# Mutating a minibinder against a Flavobacteriales hydrolase

The target is a hydrolase from Flavobacteriales, or possibly one domain of it.

Target sequence: MIIQLDFDGTLVNFNYPLVGNLNLGCKEVVAELFERGHTIHLNTYRANISTIDLENALEFLKNNELMHCISVVNSQKKLPPTWDIDAAIELNELFLDDDSDGIPLKWDHTGKMKMVDWRVVKSLLKQKQII

Starting sequence of the 80-residue minibinder: QKLKEIIKENFKEFEEILKKNPPKDSEKIIREFKTMLDKFEKATSKEEFLAFLQELLYKYHGYKPFRYFVWKLLRIVEQQ

Modelled complex:
Amino acid sequence: MIIQLDFDGTLVNFNYPLVGNLNLGCKEVVAELFERGHTIHLNTYRANISTIDLENALEFLKNNELMHCISVVNSQKKLPPTWDIDAAIELNELFLDDDSDGIPLKWDHTGKMKMVDWRVVKSLLKQKQII
Amino acid sequence: QKLKEIIKENFKEFEEILKKNPPKDSEKIIREFKTMLDKFEKATSKEEFLAFLQELLYKYHGYKPFRYFVWKLLRIVEQQ
Repeated sequence: MIIQLDFDGTLVNFNYPLVGNLNLGCKEVVAELFERGHTIHLNTYRANISTIDLENALEFLKNNELMHCISVVNSQKKLPPTWDIDAAIELNELFLDDDSDGIPLKWDHTGKMKMVDWRVVKSLLKQKQII
Repeated sequence: QKLKEIIKENFKEFEEILKKNPPKDSEKIIREFKTMLDKFEKATSKEEFLAFLQELLYKYHGYKPFRYFVWKLLRIVEQQ
């Protein structure tokens, strides 16, 4: 299926304009999605803002051995839908984005902002046999 | 002071961004942000304004243009 993967608040804690710290658990889930043959698009608002902001995110992905999992890099053209894996399966498109209403979240290390809880997301994706 | 002027200039930029690509609830978001800015124009401390920005992030984190803008302001304020 197509995976619309966000960056800030999803792969890293939200610290714009800086790149945040790696969000624990995201690398293994993204790698499993790639190995299962899913198509992964990076869908980040950084691409809407500036080339420099996007390049900083891409450099992070390269340094963390995630860039090879990404087939397309896009600006965000639509809001992420409500978190509903069954609906995503029907539509053949899943958004992994901390702005998706109802997606599992946890506090980041600062306690100031939430980010995707990849431990819970992994469990849910396994239950639905996406990974 | 200088901080309030920086915030006003950044808010004008934010308004222009929203006008170009209005989201579903853009009018509500602009109204709430303007109302809260008016309340905090009278804020006497950096800490009060930081707390306000953090409340905004919590309330409206689901709208990317607003969240990225507020984080930019939060970084600017923290570095003062």

The site on the target consists mostly of loops. It combines aromatic and nonpolar residues (Phe14, Tyr16, Pro17, Leu18, Met113) with acidic ones (Asp6, Asp8, Asp97, Asp98, Asp99) and polar Gln76, while Tyr45 and Ile49 lie in helical structure.

All structures and changes in binding described here were predicted by computation, not measured. Each candidate was made from the best design so far, initially the starting design.

## Candidate 1: lysine 64 to proline, arginine 67 to lysine, lysine 72 to arginine

These mutations removed one positive charge from the binder's fourth helix and exchanged two others. The old residues' contacts were unknown, because the starting design could not be placed reliably on the target. The candidate ranked about the same and was set aside, its placement also uncertain.

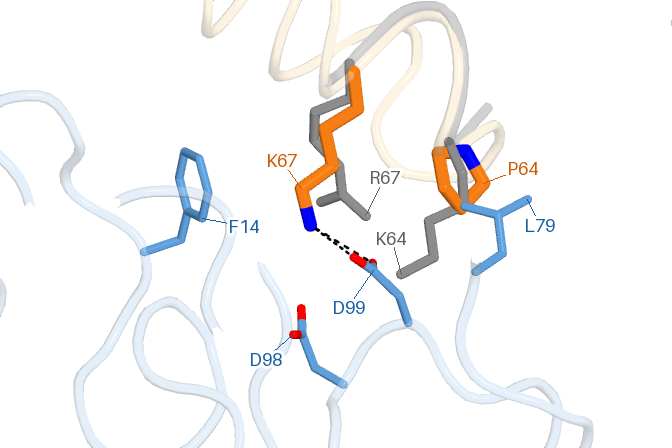
Lysine 64 to proline and arginine 67 to lysine, with the old binder overlaid on the new pose (old side chains gray, new ones orange, target Phe14, Asp98 and Asp99 blue). Throughout, dashed lines are the polar contacts of just the one model drawn; the text counts only contacts that most of the models share.

## Candidate 2: arginine 67 to tyrosine, arginine 75 to lysine

Two fourth-helix arginines without known partners gave way to an aromatic ring and another positive residue. Predicted binding was essentially unchanged, and the starting design stayed. No dependable binding arrangement emerged.

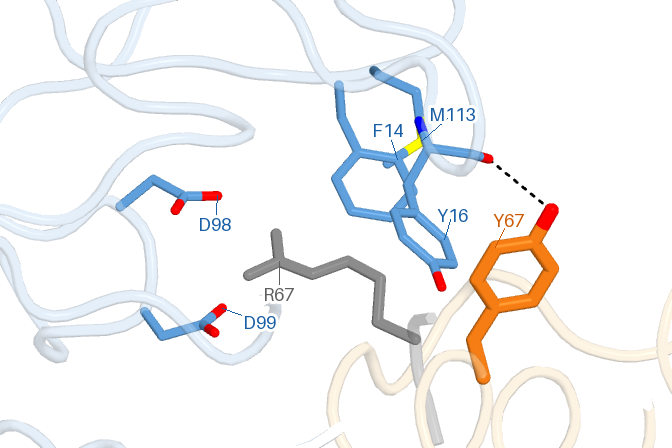
Arginine 67 to tyrosine, with target Phe14, Tyr16 and Met113.

## Candidate 3: leucine 57 to valine, lysine 64 to threonine, arginine 67 to valine

Smaller, beta-branched side chains replaced residues of unknown contacts in the third and fourth helices. This candidate ranked worse and was dropped. Such side chains tend to suit helices poorly, but no trustworthy complex was available to support that explanation.

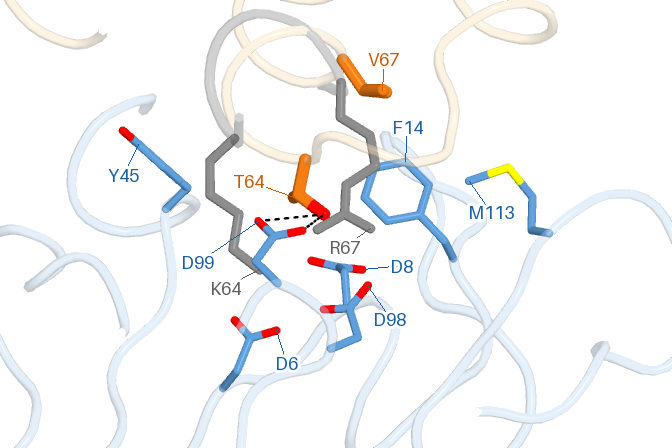
Lysine 64 to threonine and arginine 67 to valine, with target Phe14, Tyr45 and Asp99.

## Candidate 4: isoleucine 17 to valine, lysine 64 to isoleucine

The first helix lost a methyl group and the fourth a charge, neither with an established partner. The pair was expected to reduce affinity and was not kept. With the binder's placement unresolved, the cause remained open.

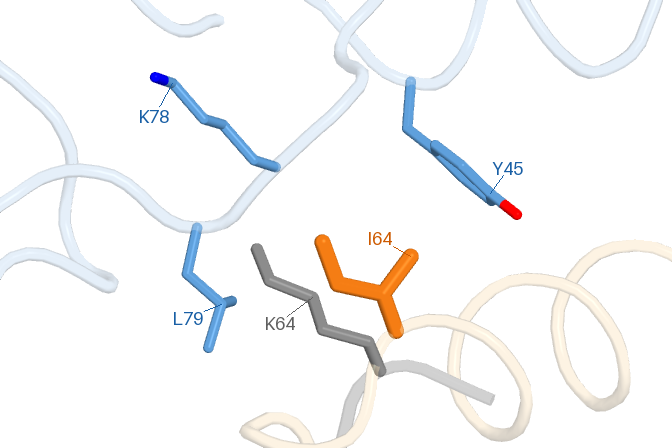
Lysine 64 to isoleucine, with target Tyr45, Lys78 and Leu79, the old binder overlaid on the new pose.

## Candidate 5: arginine 67 to tyrosine, tyrosine 68 to glycine, arginine 75 to tyrosine

The fourth helix, its contacts still undefined, gained two rings and lost one. By the model, the result was less likely to bind, and it was discarded. Flexible glycine may have loosened the helix, although no reliable structure showed this.

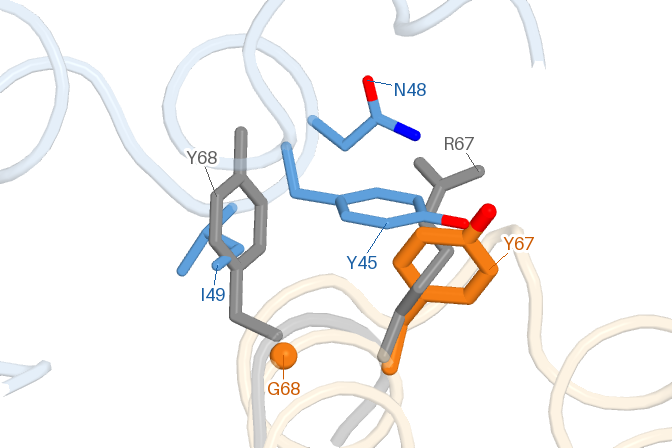
Tyrosine 68 to glycine and arginine 67 to tyrosine, with target Tyr45, Asn48 and Ile49, the old binder overlaid on the new pose.

## Candidate 6: arginine 67 to histidine, arginine 75 to glutamate

Replacing two arginines of unknown role made the fourth helix less positive. The change was predicted to diminish binding and was rejected. Losing positive charge might be unfavorable near an acidic site, but no contacts could be assigned.

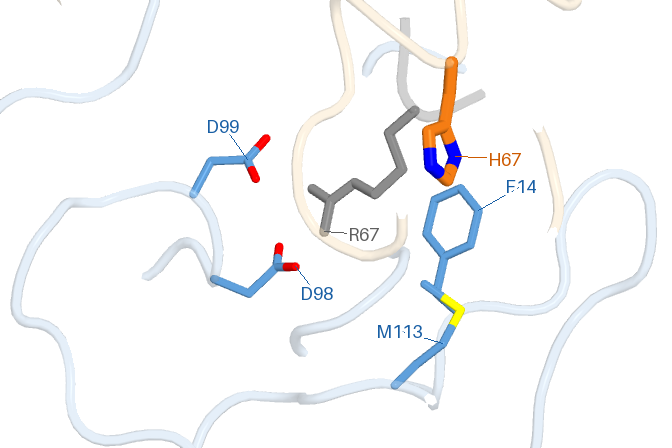
Arginine 67 to histidine, with target Phe14, Asp98 and Asp99.

## Candidate 7: leucine 57 to phenylalanine, tyrosine 68 to asparagine

A ring was added to the third helix and removed from the fourth, again at positions without defined contacts. The candidate was expected to be a weaker binder and was dropped. Its placement was too uncertain to implicate either mutation.

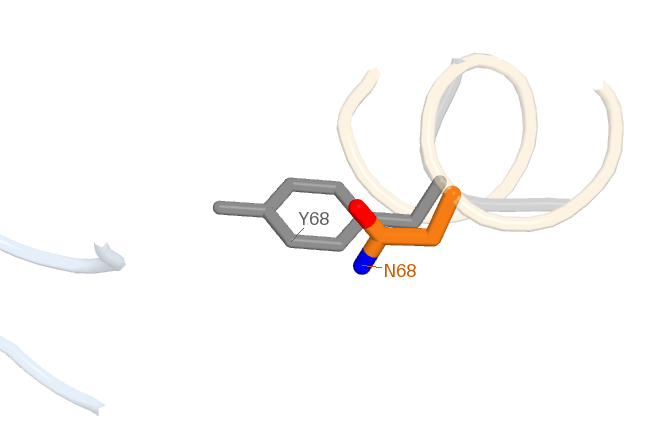
Tyrosine 68 to asparagine, the old binder overlaid on the new pose, with no target residue near enough to draw.

## Candidate 8: lysine 64 to methionine, proline 65 to isoleucine, arginine 67 to asparagine

The start of the fourth helix lost its proline and two charges, all with unknown partners. The combination ranked worse, leaving the starting design in place. No credible interface emerged to explain why.

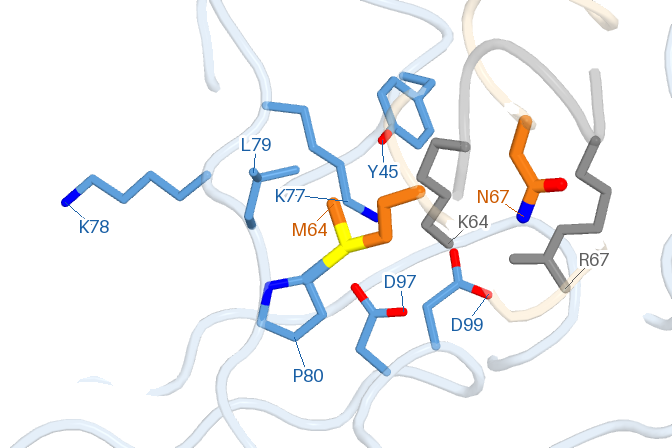
Lysine 64 to methionine and arginine 67 to asparagine, with target Tyr45, Asp97 and Asp99.

## Candidate 9: lysine 64 to arginine, arginine 75 to tyrosine

These positions lay three turns apart on the fourth helix, neither with known contacts. Together the mutations were expected to enhance affinity, and the candidate became the best design so far.

The binder now had a well-defined placement. Its Arg64 formed a hydrogen bond to target Gln76 and a salt bridge with target Asp99, while its Tyr75 rested against target Pro17 and Leu18. Arginine's broad charged group can engage several polar partners, and tyrosine can cover a nonpolar patch, so the pair plausibly anchored the helix at two points. Their separate contributions were not established.

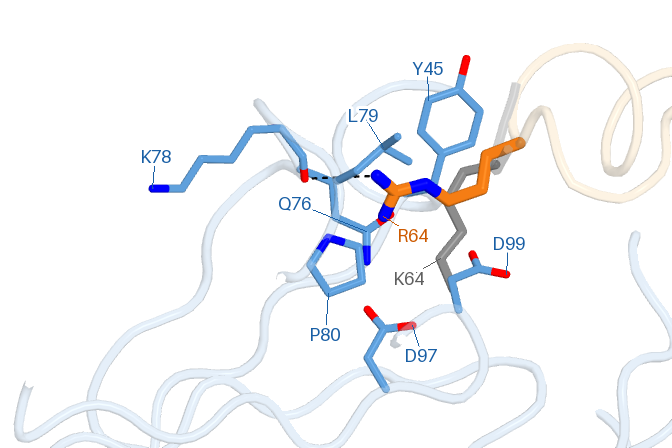
Lysine 64 to arginine, with target Tyr45, Gln76, Asp97 and Asp99.

## Candidate 10: arginine 67 to methionine, tyrosine 68 to asparagine, lysine 72 to tyrosine

Binder Arg67 had touched target Phe14 and formed salt bridges with Asp98 and Asp99. Binder Tyr68 had hydrogen-bonded to target Asp8 amid Phe14, Tyr16, Tyr45 and Ile49, and binder Lys72 had leaned on target Tyr16.

The candidate ranked far worse and was discarded. It no longer had a defined placement. Losing the well-surrounded Tyr68 ring was a plausible cause, though the other mutations may have contributed.

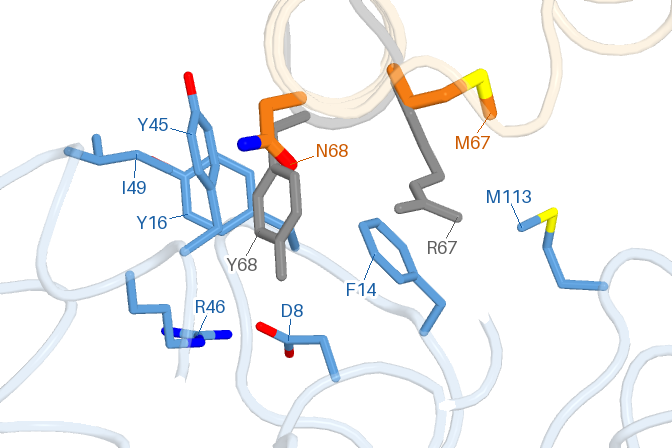
Tyrosine 68 to asparagine and arginine 67 to methionine, overlaid on the earlier pose, with target Asp8, Phe14 and Tyr45.

## Candidate 11: arginine 67 to glutamate, tyrosine 75 to phenylalanine

One mutation reversed the charge facing target Asp98 and Asp99; the other removed the hydroxyl from the ring on target Pro17 and Leu18. Expected affinity stayed about level, and neither was carried forward.

Binder Phe75 kept the same partners, suggesting that the ring mattered more than its hydroxyl. Binder Glu67 sat near the like-charged target Asp99, but the binder shifted, and its Arg64 gained salt bridges with target Asp6 and Asp98 while losing its packing against Gln76. Those bridges may have offset the repulsion.

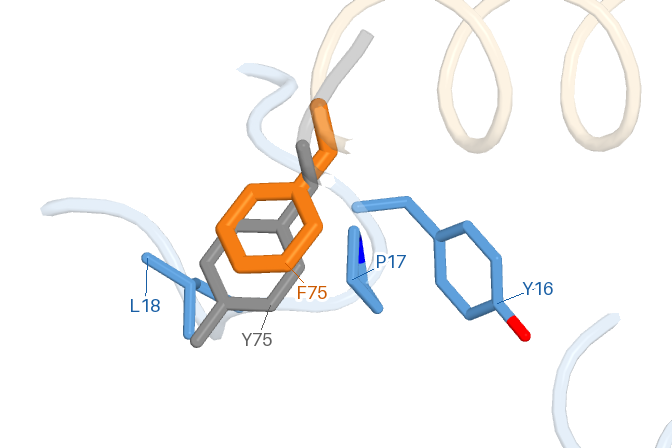
Tyrosine 75 to phenylalanine, with target Tyr16, Pro17 and Leu18.

## Candidate 12: tyrosine 68 to glutamine, tryptophan 71 to arginine

Binder Tyr68 had reached target Asp8 among aromatic neighbors, and binder Trp71 had covered target Phe14, Asn15, Tyr16 and Met113. The mutations were predicted to diminish binding sharply and were rejected. No reliable interface remained, probably because flexible polar chains could not replace the rings' broad packing surfaces.

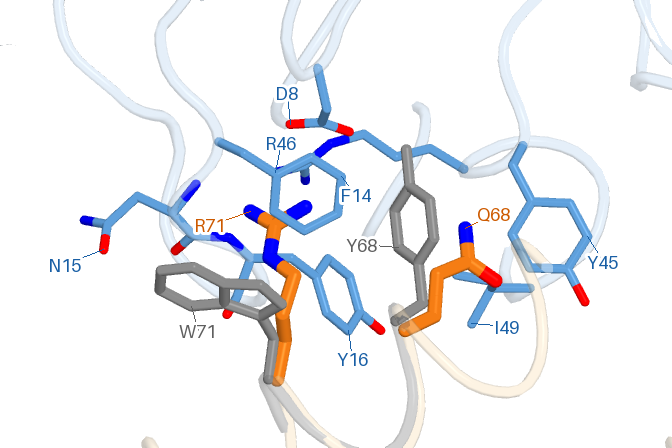
Tryptophan 71 to arginine and tyrosine 68 to glutamine, overlaid on the earlier pose, with target Asp8, Phe14 and Tyr16.

## Candidate 13: tryptophan 71 to isoleucine, lysine 72 to tyrosine, tyrosine 75 to methionine

The old residues had lined the target loop from Phe14 to Leu18. By the model, this candidate was far less likely to bind, and it was dropped. Its placement became uncertain, hinting that nonpolar character could not substitute for ring shape, although the added bulk at position 72 might also have interfered.

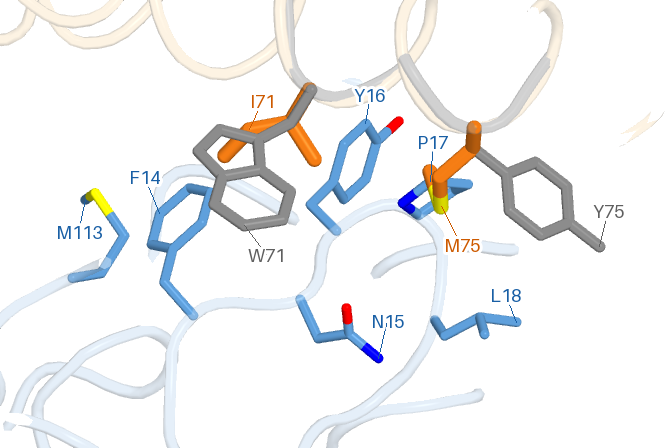
Tryptophan 71 to isoleucine and tyrosine 75 to methionine, overlaid on the earlier pose, with target Phe14 through Leu18 and Met113.

## Candidate 14: arginine 64 to proline, tyrosine 75 to proline

Binder Arg64 had engaged target Gln76 and Asp99, and binder Tyr75 had met target Pro17 and Leu18. A much weaker binder was expected, so the pair was not kept. The defined interface vanished. Both anchoring side chains were gone, and proline, which lacks a backbone hydrogen-bond donor, probably also distorted the helix at position 75.

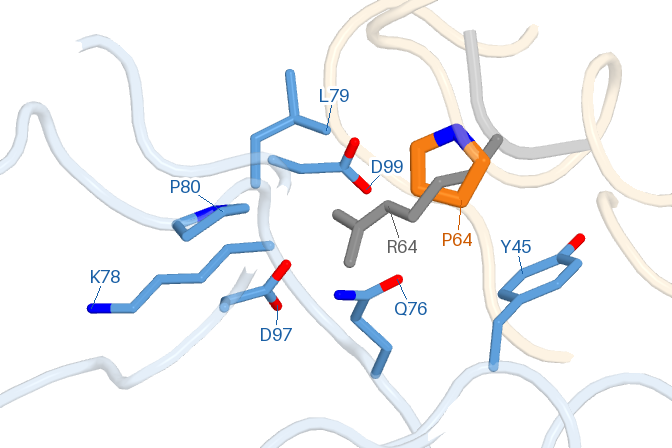
Arginine 64 to proline, with target Gln76, Asp97 and Asp99.

## Candidate 15: proline 65 to lysine, arginine 67 to glutamine, lysine 72 to arginine

Binder Pro65 had touched target Tyr45; binder Arg67, target Phe14, Asp98 and Asp99; and binder Lys72, target Tyr16. The candidate ranked worse and was set aside. It could not be positioned reliably. Losing proline's compact fit against an aromatic ring may have mattered, but that mutation was not tested alone.

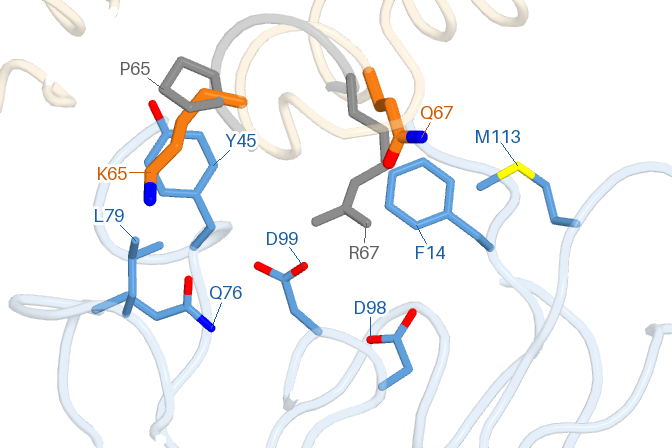
Proline 65 to lysine and arginine 67 to glutamine, with target Phe14, Tyr45 and Asp99.

## Candidate 16: tyrosine 63 to serine, valine 70 to isoleucine

Binder Tyr63 lay in the loop before the fourth helix and Val70 within that helix, neither consistently touching the target. The pair was predicted to boost binding greatly, making this the best design so far.

The new residues made no steady target contacts either. Elsewhere, binder Ile17 gained contact with target Ile49, and binder Trp71 lost contact with target Tyr16. These small differences did not explain so large a gain; the binder's helices may have settled into a more suitable arrangement.

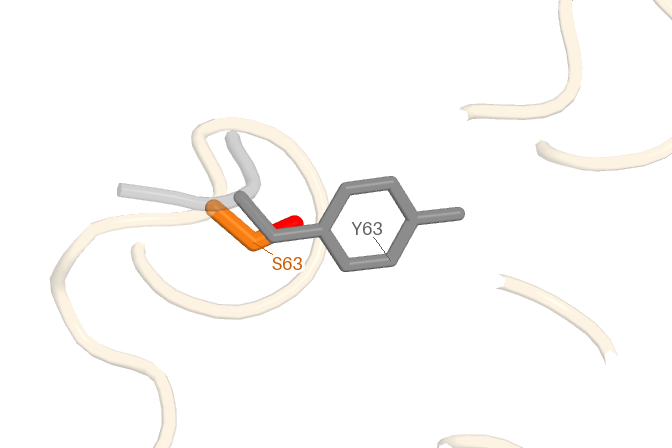
Tyrosine 63 to serine, with no target residue near enough to draw.

## Candidate 17: glutamate 13 to tyrosine, lysine 34 to glutamine, threonine 35 to lysine

Binder Glu13 in the first helix and Lys34 and Thr35 in the second had no persistent target partners. The candidate ranked better, and all three mutations were kept.

Binder Tyr13 lay against target Ile49 and hydrogen-bonded to its backbone, while binder Lys72 gained contact with target Pro17. Positions 34 and 35 still lacked steady contacts. Tyrosine's pairing of ring and hydroxyl offered a likely explanation, although its effect was not isolated.

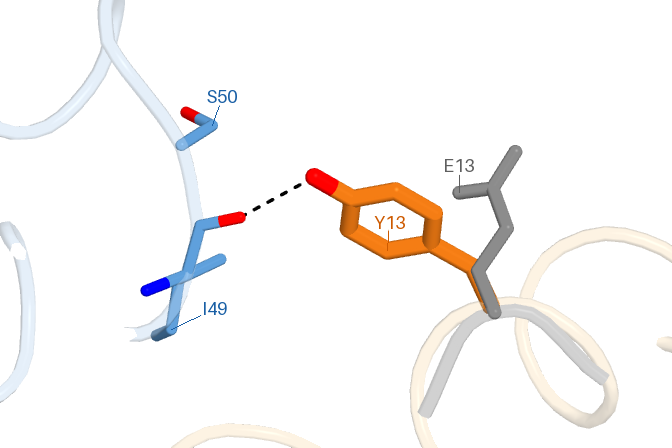
Glutamate 13 to tyrosine, with target Ile49 and Ser50.

## The resulting design

Candidate 17 was the best overall and ranked far better than the start. It combined its own mutations with those of candidates 9 and 16.

Final sequence: QKLKEIIKENFKYFEEILKKNPPKDSEKIIREFQKMLDKFEKATSKEEFLAFLQELLYKYHGSRPFRYFIWKLLYIVEQQ

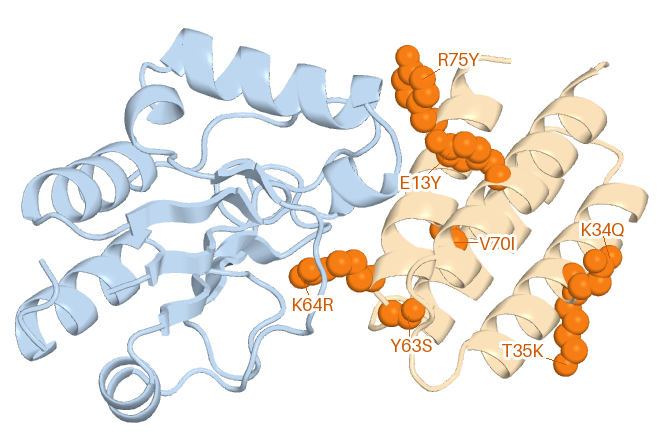
The final complex, with the target pale blue, the binder pale orange and side chains differing from the start as orange spheres.

## What this target wants from a binder

The predictions favor an interface carried by the binder's fourth helix. At its start, they favor arginine at 64, reaching target Gln76, Asp97 and Asp99, with proline at 65 against target Tyr45. Binder Arg67 also pairs with target Asp99 but appears more replaceable.

Further along, they favor aromatic side chains: tyrosine at 68 for target Asp8 and the surrounding rings, tryptophan at 71 for target Phe14 and Met113, and tyrosine or possibly phenylalanine at 75 for target Pro17 and Leu18. Lysine at 72 fits alongside target Tyr16 and Pro17. On the first helix, binder Tyr13, Phe14 and Ile17 supply a nonpolar patch for target Ile49. Serine at 63 with isoleucine at 70 is strongly favored despite lacking steady target contact.

The predictions disfavor combinations that strip the rings from binder positions 68 or 71, or put proline at both 64 and 75. Because every candidate changed several residues, these preferences for individual positions remain inferences.